Binder design against a bacterial DUF1330 domain-containing protein

The target is a DUF1330 domain-containing protein from bacteria.

Target sequence: MIVFEYRFDVLPGKLAEYEKYTKGPGKDLWLKYPGVKSYRVYKSIFGGSTPQRVIQVEVESLDALEKIFSDKKFQKAKEKFHSLVTNVSDSILTVVREGEKK

Starting minibinder sequence: MSEKERKLRKIVRKLINLARQGSDKIYIQVQVLKIEELVGPEAVKELRKVVDKIFKVAEKAGGKDSREFKELIKELEKLGKEIVKRASS

This is the structural model for those sequences.
């Protein structure tokens, strides 16, 4: 299990379009791909520096993620997303340790 | 040739093509991580150093057209071939 994480800020004047996109088309596209396990959108509600927004997508493998990055629909969706945001950085995370509340 | 060797050749070729094109860092890093999954972290140590240098040179204005960038791509090709060769033995 890996997490693709995208950190960014929303461009001035693009908040409504960004929210519509991440609630609908962006979410639906990610969740269609084989191997995607979850999609989460966050914003800072206290503290921290820019960027204040985060999207995390859980993906089962690097192979699954690579297939998504190679897809033309994904590449077009990425262009749309980048038109709404700035200060973008990407990372790929792996689980080192975890626990569950019983 | 083995399934592992065939996969590795394809990944290395894609890595080099993406790097030459100046593709997004994360697309390049996915290929490096896939190579590492197949051959282990020690075997990709020098490859990662060259990839990091490629990123730094590419960030400079005109850097992707520089002699330094072209030489780093050649170094990447060499290291990729060596990784595939070692996995074949």
């Amino acid at each position: 299990m890996i997490v693709f994480e995208y950190r960014f800020d929303v461009l001035p004047g693009k908040l409504a379009e960004y929210e519509k996109y991440t609630k609908g088309p962006g979410k639906d596209l990610w969740l269609k791909y084989p191997g995607v396990k979850s999609y989460r959108v966050y914003k800072s509600i206290f503290g921290g520096s820019t960027p204040q927004r985060v999207i995390q997508v859980e993906v089962e493998s690097l192979d699954a993620l690579e297939k998504i990055f190679s897809d033309k629909k994904f590449q077009k969706a990425k262009e749309k997303f980048h038109s709404l945001v700035t200060n973008v950085s990407d990372s790929i995370l792996t689980v080192v340790r975890e626990g569950e509340k019983k | 040739m083995s399934e592992k060797e065939r996969k590795l050749r394809k990944i290395v070729r894609k890595l080099i093509n993406l790097a030459r094109q100046g593709s997004d860092k994360i697309y390049i890093q996915v290929q490096v991580l896939k190579i590492e999954e197949l051959v282990g972290p020690e075997a990709v140590k020098e490859l990662r150093k060259v990839v990091d240098k490629i990123f730094k040179v590419a960030e400079k204005a005109g850097g992707k057209d520089s002699r330094e960038f072209k030489e780093l791509i050649k170094e990447l090709e060499k290291l990729g071939k060596e990784i595939v060769k070692r996995a074949s033995s």

All structures and outcomes here are computed, so every statement about binding is a prediction and not a measurement.

The first variant puts glycine in place of the binder's Ile26 and lysine in place of Gln29. It is predicted to be advantageous and becomes the parent sequence. Ile26 lies against the target's Phe4, Phe69, Asp90, Ser91 and Ile92, whereas glycine offers a backbone hydrogen bond to Asp90. Lys29, unlike the glutamine, reaches the target, pairing with Asp90's charge and hydrogen bonding to its backbone. Removing bulk may let the binder's second helix settle closer, though neither substitution can be credited alone.

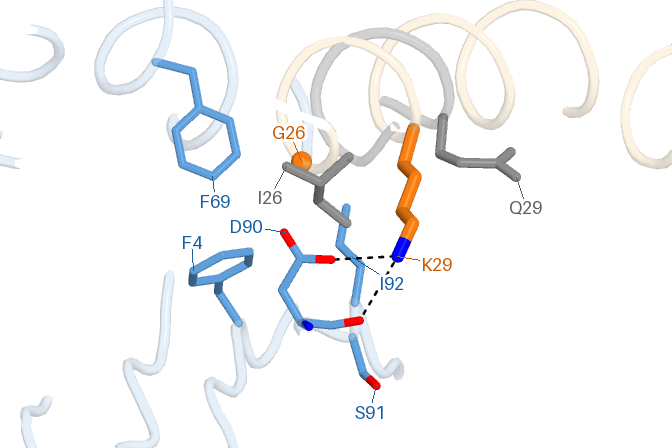
Glycine at 26 and lysine at 29 near the target's Phe4, Phe69 and Asp90, with old side chains gray, new ones orange and target residues blue. Each close-up shows one of several predicted models, with close polar atoms joined by dashes; only those that persist from model to model count as bonds in the text.

With glutamate in place of Asp24 and serine in place of Leu33, the binder ranks worse. In the loop before the second helix, Glu24 keeps the salt bridge to the target's Lys78 and adds contact with Gln75. Ser33 still meets the target's Leu62 but cannot reach Ile92, and the Gly26 hydrogen bond disappears. Lost hydrophobic coverage is a plausible cause.

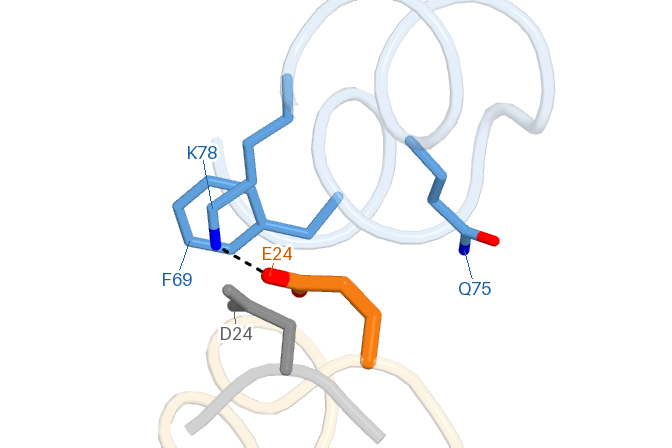
Glutamate at 24 beside the target's Phe69, Gln75 and Lys78.

Alanine in place of Glu71 is predicted to be harmless, and the parent sequence stands. Neither side chain at this position in the binder's fourth helix makes lasting contact with the target.

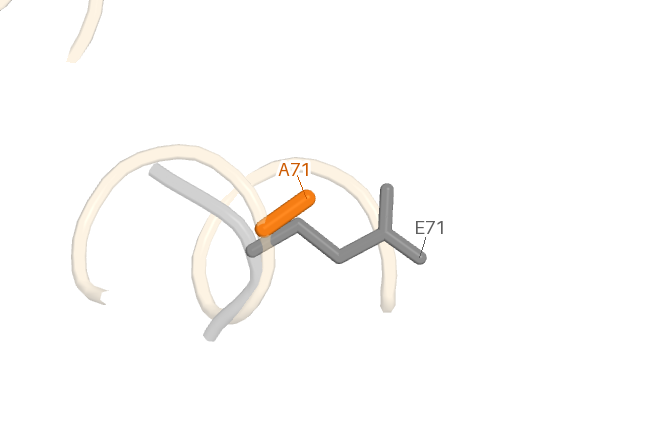
Alanine at 71, with no target residue close enough to draw.

Methionine in place of Asp24 is predicted to be helpful and is carried forward. The aspartate pairs with the target's Lys78 but also sits near the like charge of Asp90. Methionine trades both for packing against the target's Phe69, Phe74 and Lys78. This aromatic patch seems to suit a flexible nonpolar side chain better than an acid.

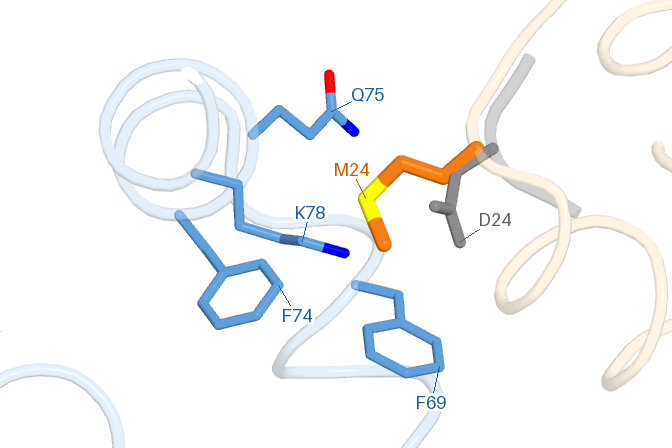
Methionine at 24 among the target's Phe69, Phe74, Gln75 and Lys78.

Serine in place of Met24, together with tyrosine in place of Lys29, ranks far worse. Serine only grazes the target's Lys78 and leaves the phenylalanines behind, while tyrosine keeps none of the lysine's hold on Asp90. Either loss could account for much of the drop.

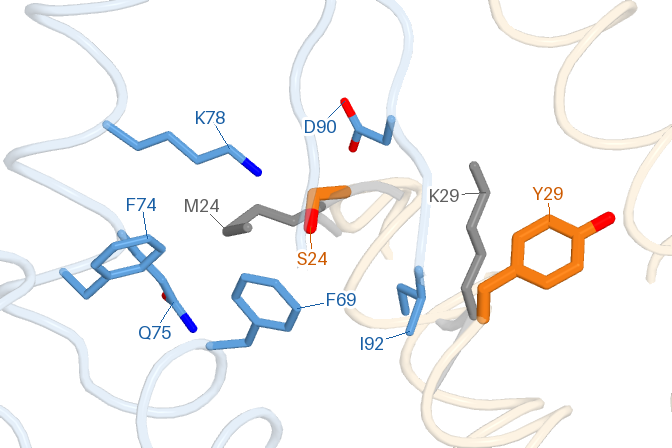
Serine at 24 and tyrosine at 29 near the target's Phe69, Phe74, Lys78 and Asp90.

Arginine in place of Asp52 is predicted to be tolerated, without displacing the parent sequence. This position in the binder's third helix has no stable target contact with either charge, which probably explains the indifference.

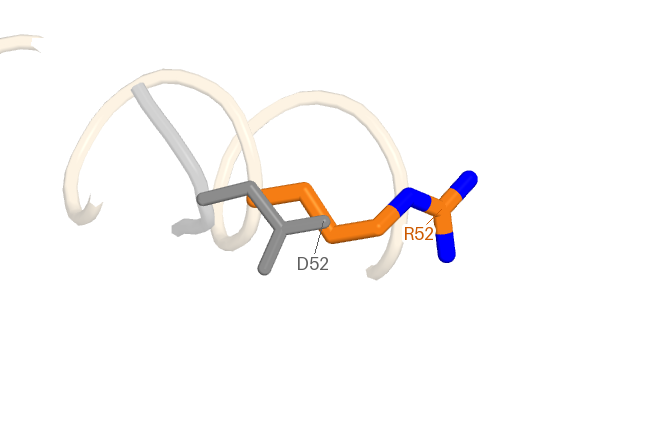
Arginine at 52, with no target residue close enough to draw.

A variant with serine in place of Lys25 ranks better and becomes the parent sequence. The lysine, at the start of the second helix, merely brushes the target's Asp90, whereas serine hydrogen bonds to it. A short, well-placed hydroxyl appears more useful here than a long, positively charged chain, even though the binder's Lys34 loses its salt bridge to the target's Asp63.

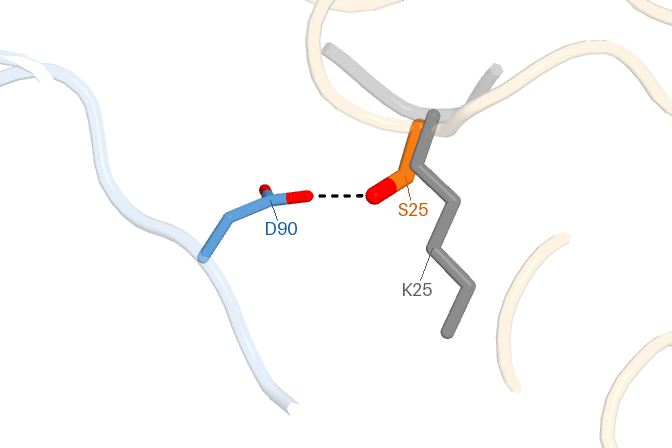
Serine at 25 beside the target's Asp90.

Phenylalanine in place of Met24 and threonine in place of Val30 leave the ranking about the same, and neither is kept. The ring retains methionine's partners and also reaches the target's Phe4 and Tyr6. Threonine, shaped much like valine, meets the same target residues: Leu62, Leu65, Glu66 and Phe69. The broader aromatic contact brings no net predicted gain.

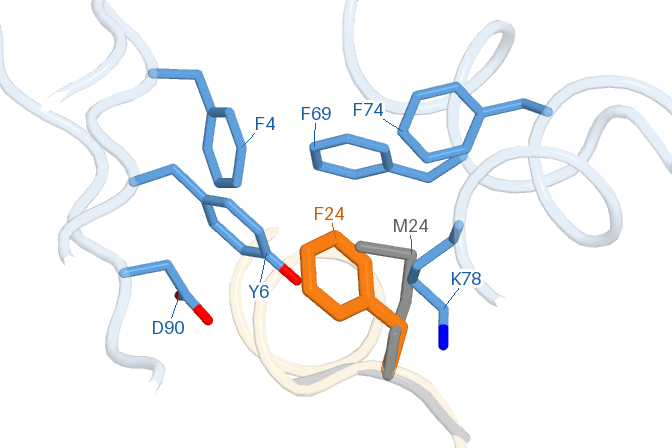
Phenylalanine at 24 among the target's Phe4, Tyr6, Phe69, Phe74 and Lys78.

The pairing of alanine in place of Leu18 and lysine in place of Gln31 is predicted to be harmful. Lys31 turns a hydrogen bond with the target's Glu66 into a salt bridge, but the binder's Lys14 loses its own bridge to that glutamate, while Lys34 regains Asp63. Position 18 stays off the interface, although shrinking it could loosen the binder's fold. The contacts do not settle the cause.

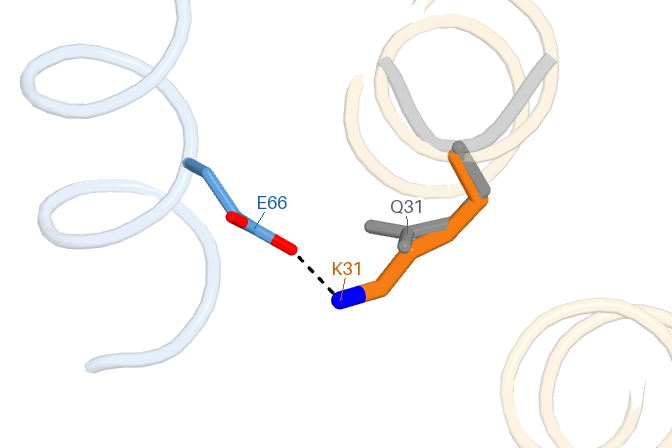
Lysine at 31 beside the target's Glu66.

On its own, threonine in place of Val30 is predicted to be tolerated, and valine stays. The contacts with the target's Leu62, Leu65, Glu66 and Phe69 persist, suggesting that this site accepts a hydroxyl if the branched shape is preserved.

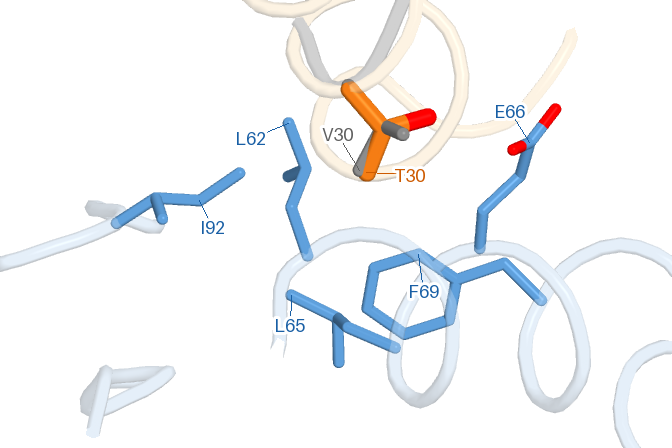
Threonine at 30 against the target's Leu62, Leu65, Glu66 and Phe69.

Isoleucine in place of Val30, with proline in place of Ala61, ranks level with the parent sequence and is not adopted. Isoleucine also branches next to the backbone and meets the same target residues as valine, so its extra carbon seems to fit. Position 61 lies in a binder loop that does not engage the target.

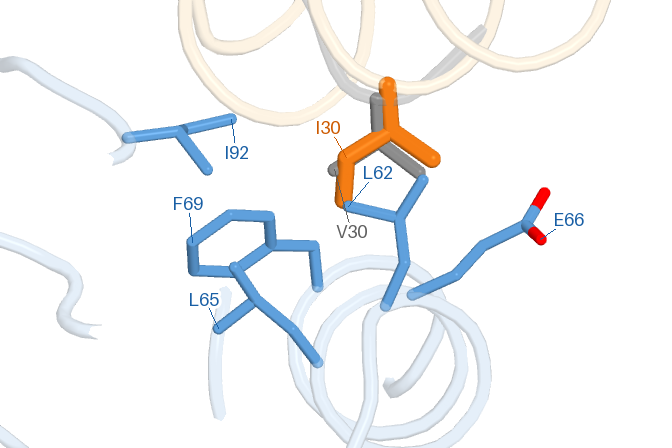
Isoleucine at 30 against the target's Leu62, Leu65, Glu66 and Phe69.

Phenylalanine in place of Leu33 is predicted to be severely damaging. The ring keeps leucine's contacts with the target's Leu62 and Ile92 and adds Thr94, with some rearrangement of nearby contacts. These changes do not explain so large a drop, but a broad, rigid ring may fit poorly between the target's helix and strand.

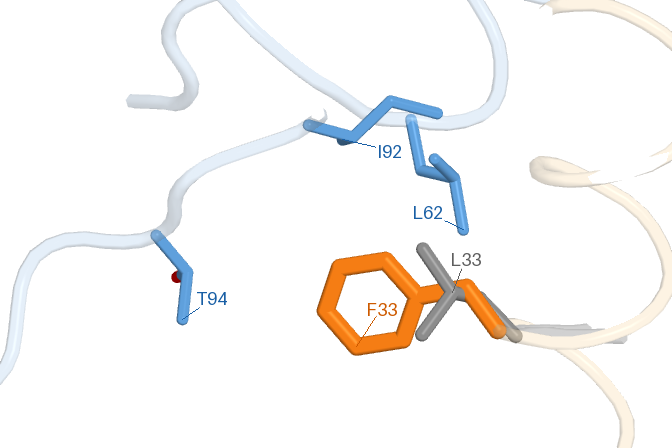
Phenylalanine at 33 near the target's Leu62, Ile92 and Thr94.

The binder ranks far worse with leucine in place of Val30 and glutamine in place of Leu33. No reliable bound arrangement emerges, so the new contacts are unknown. In the parent sequence both positions cover the hydrophobic surface around the target's Leu62, which may not accept a reshaped side chain alongside a polar one.

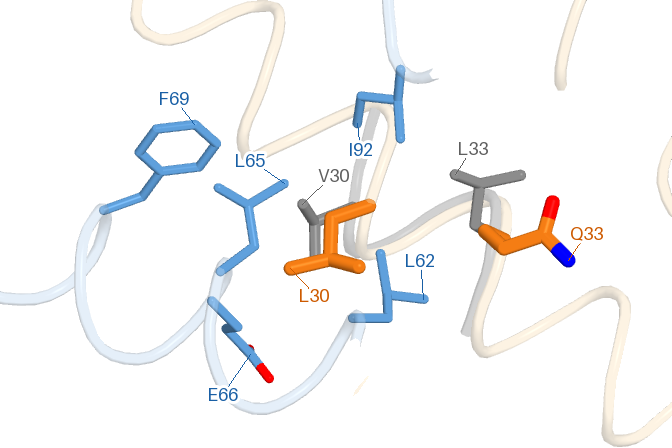
Leucine at 30 and glutamine at 33, laid onto the parent's pose near the target's Leu62, Leu65, Phe69 and Ile92.

Histidine in place of Gln31 is predicted to be harmless, and glutamine is retained. Histidine preserves the hydrogen bond to the target's Glu66 and rests against it too. The binder's Lys14 loses its bridge to Glu66 while Lys34 gains one to Asp63, so that exchange need not be costly in itself.

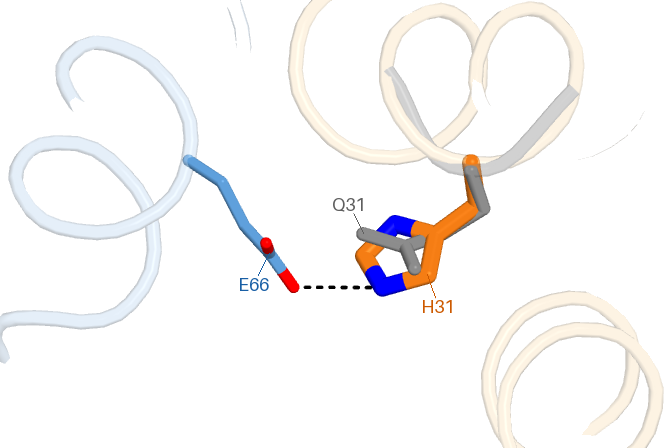
Histidine at 31 beside the target's Glu66.

Lysine in place of Met24 and phenylalanine in place of Ser25 are together predicted to be damaging. Lys24 abandons the target's aromatic patch and only skims Gln75, perhaps repelled by Lys78. Phe25 cannot supply serine's hydrogen bond to the target's Asp90, and the binder's Lys14 also lets go of Glu66.

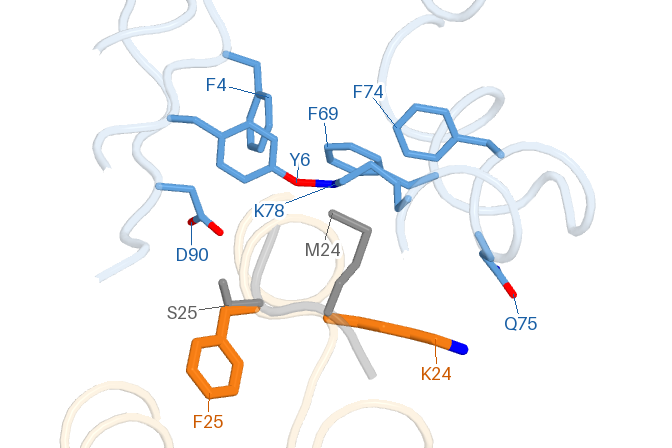
Lysine at 24 and phenylalanine at 25 near the target's Phe69, Gln75, Lys78 and Asp90.

A variant carrying arginine in place of Lys14 and tyrosine in place of Lys29 ranks far worse. Arg14, in the first helix, maintains the salt bridge to the target's Glu66. Tyr29 leans on the target's Asp90 without the lysine's salt bridge or hydrogen bond. Both variants with Tyr29 fall sharply, which points to the lost lysine, although neither isolates it.

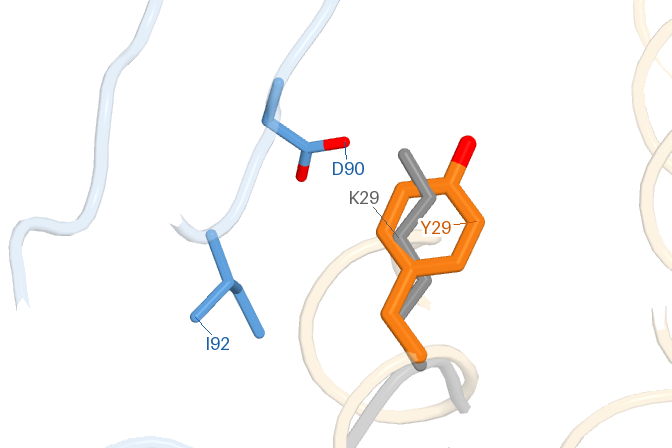
Tyrosine at 29 near the target's Asp90 and Ile92.

Leucine in place of Val30, combined with arginine in place of Gln31, is predicted to be very harmful. Leucine loses the target's Leu65, and the binder's Met24 comes away from Phe69 and Phe74. Arginine forms a salt bridge with the target's Glu66 as Lys14 loses its own. Leucine branches farther out than valine and may shift the helix, but arginine could share the blame.

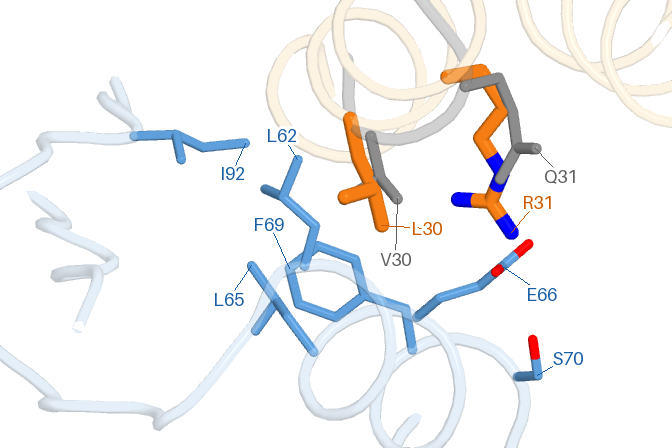
Leucine at 30 and arginine at 31 near the target's Leu62, Leu65, Glu66 and Phe69.

With aspartate in place of Met24 and asparagine in place of Gly26, the binder ranks far worse. Asp24 again pairs with the target's Lys78 at the expense of aromatic packing. Asn26 meets the target's Phe4 and Phe69 and hydrogen bonds to Asp90, but Ser25 and Lys29 lose their hydrogen bonds to that residue. A side chain at 26 seems to crowd its neighbors out, probably compounding the loss of methionine.

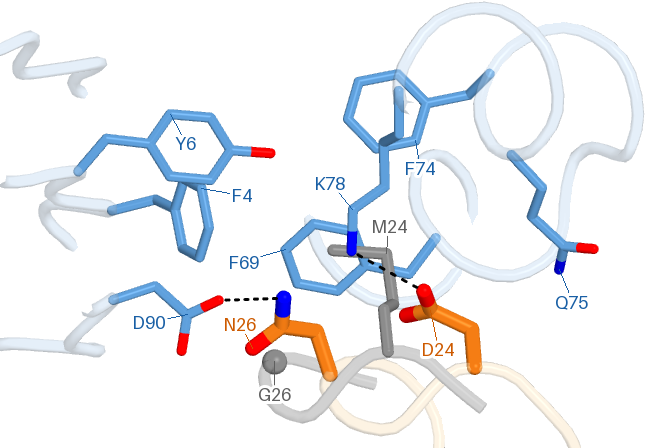
Asparagine at 26 and aspartate at 24 near the target's Phe4, Phe69, Lys78 and Asp90.

Leucine in place of Lys34, along with glutamate in place of Pro41, is predicted to be advantageous, and both are kept. Leucine gives up the salt bridge to the target's Glu66 but still lies against it and Leu62. The binder's Tyr27 and Glu37 gain contact with Glu66 and Leu62 respectively, while Met24 loses Phe74 and Val30 loses Leu62. A nonpolar neighbor may suit Leu62 better. Glu41 makes no lasting target contact, but replacing proline could affect the third helix, so the credit remains shared.

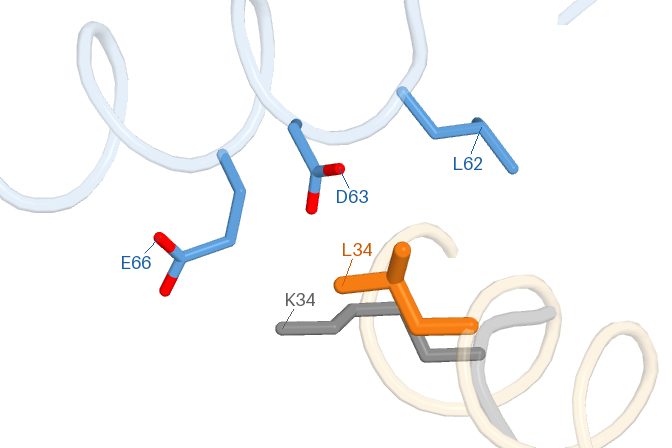
Leucine at 34 beside the target's Leu62, Asp63 and Glu66.

The best design overall carries Met24, Ser25, Gly26, Lys29, Leu34 and Glu41. It ranks far better than the starting sequence, and its interface is predicted with confidence.

Final sequence: MSEKERKLRKIVRKLINLARQGSMSGYIKVQVLLIEELVGEEAVKELRKVVDKIFKVAEKAGGKDSREFKELIKELEKLGKEIVKRASS

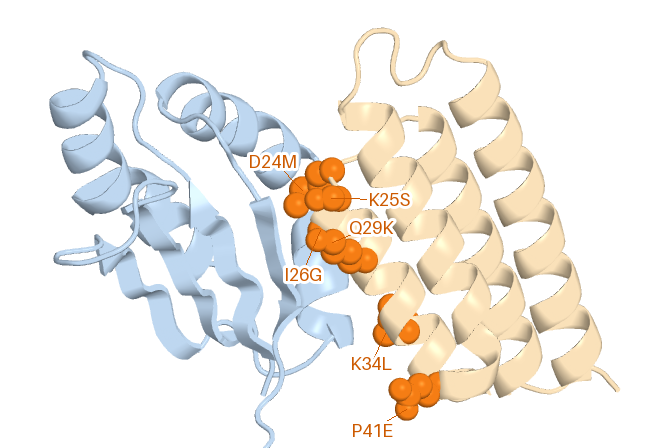
The final complex, with the target pale blue, the binder pale orange and side chains that differ from the start as orange spheres.

The predictions favor a binder whose second helix combines a polar grip on the target's Asp90 with closely fitted hydrophobic packing. The grip comes from serine at binder position 25, glycine at 26 and lysine at 29. Position 24 does best with a sizeable nonpolar residue, methionine or phenylalanine, against the target's Phe69 and Lys78, and Tyr27 also rests on Phe69. Position 30 suits valine, threonine or isoleucine, while leucines at 33 and 34 cover the target's Leu62, with Leu33 also reaching Ile92. Glutamine or histidine at 31 supplies a hydrogen bond to the target's Glu66.

The clearest things to avoid are phenylalanine at 33 and aspartate at 24. On the evidence of paired substitutions only, the predictions also disfavor other polar residues at 24, bulk at 25 or 26, tyrosine at 29, leucine at 30, lysine or arginine at 31, and polar residues at 33. The substitutions tried at 52, 61 and 71, away from the interface, offer no predicted gain.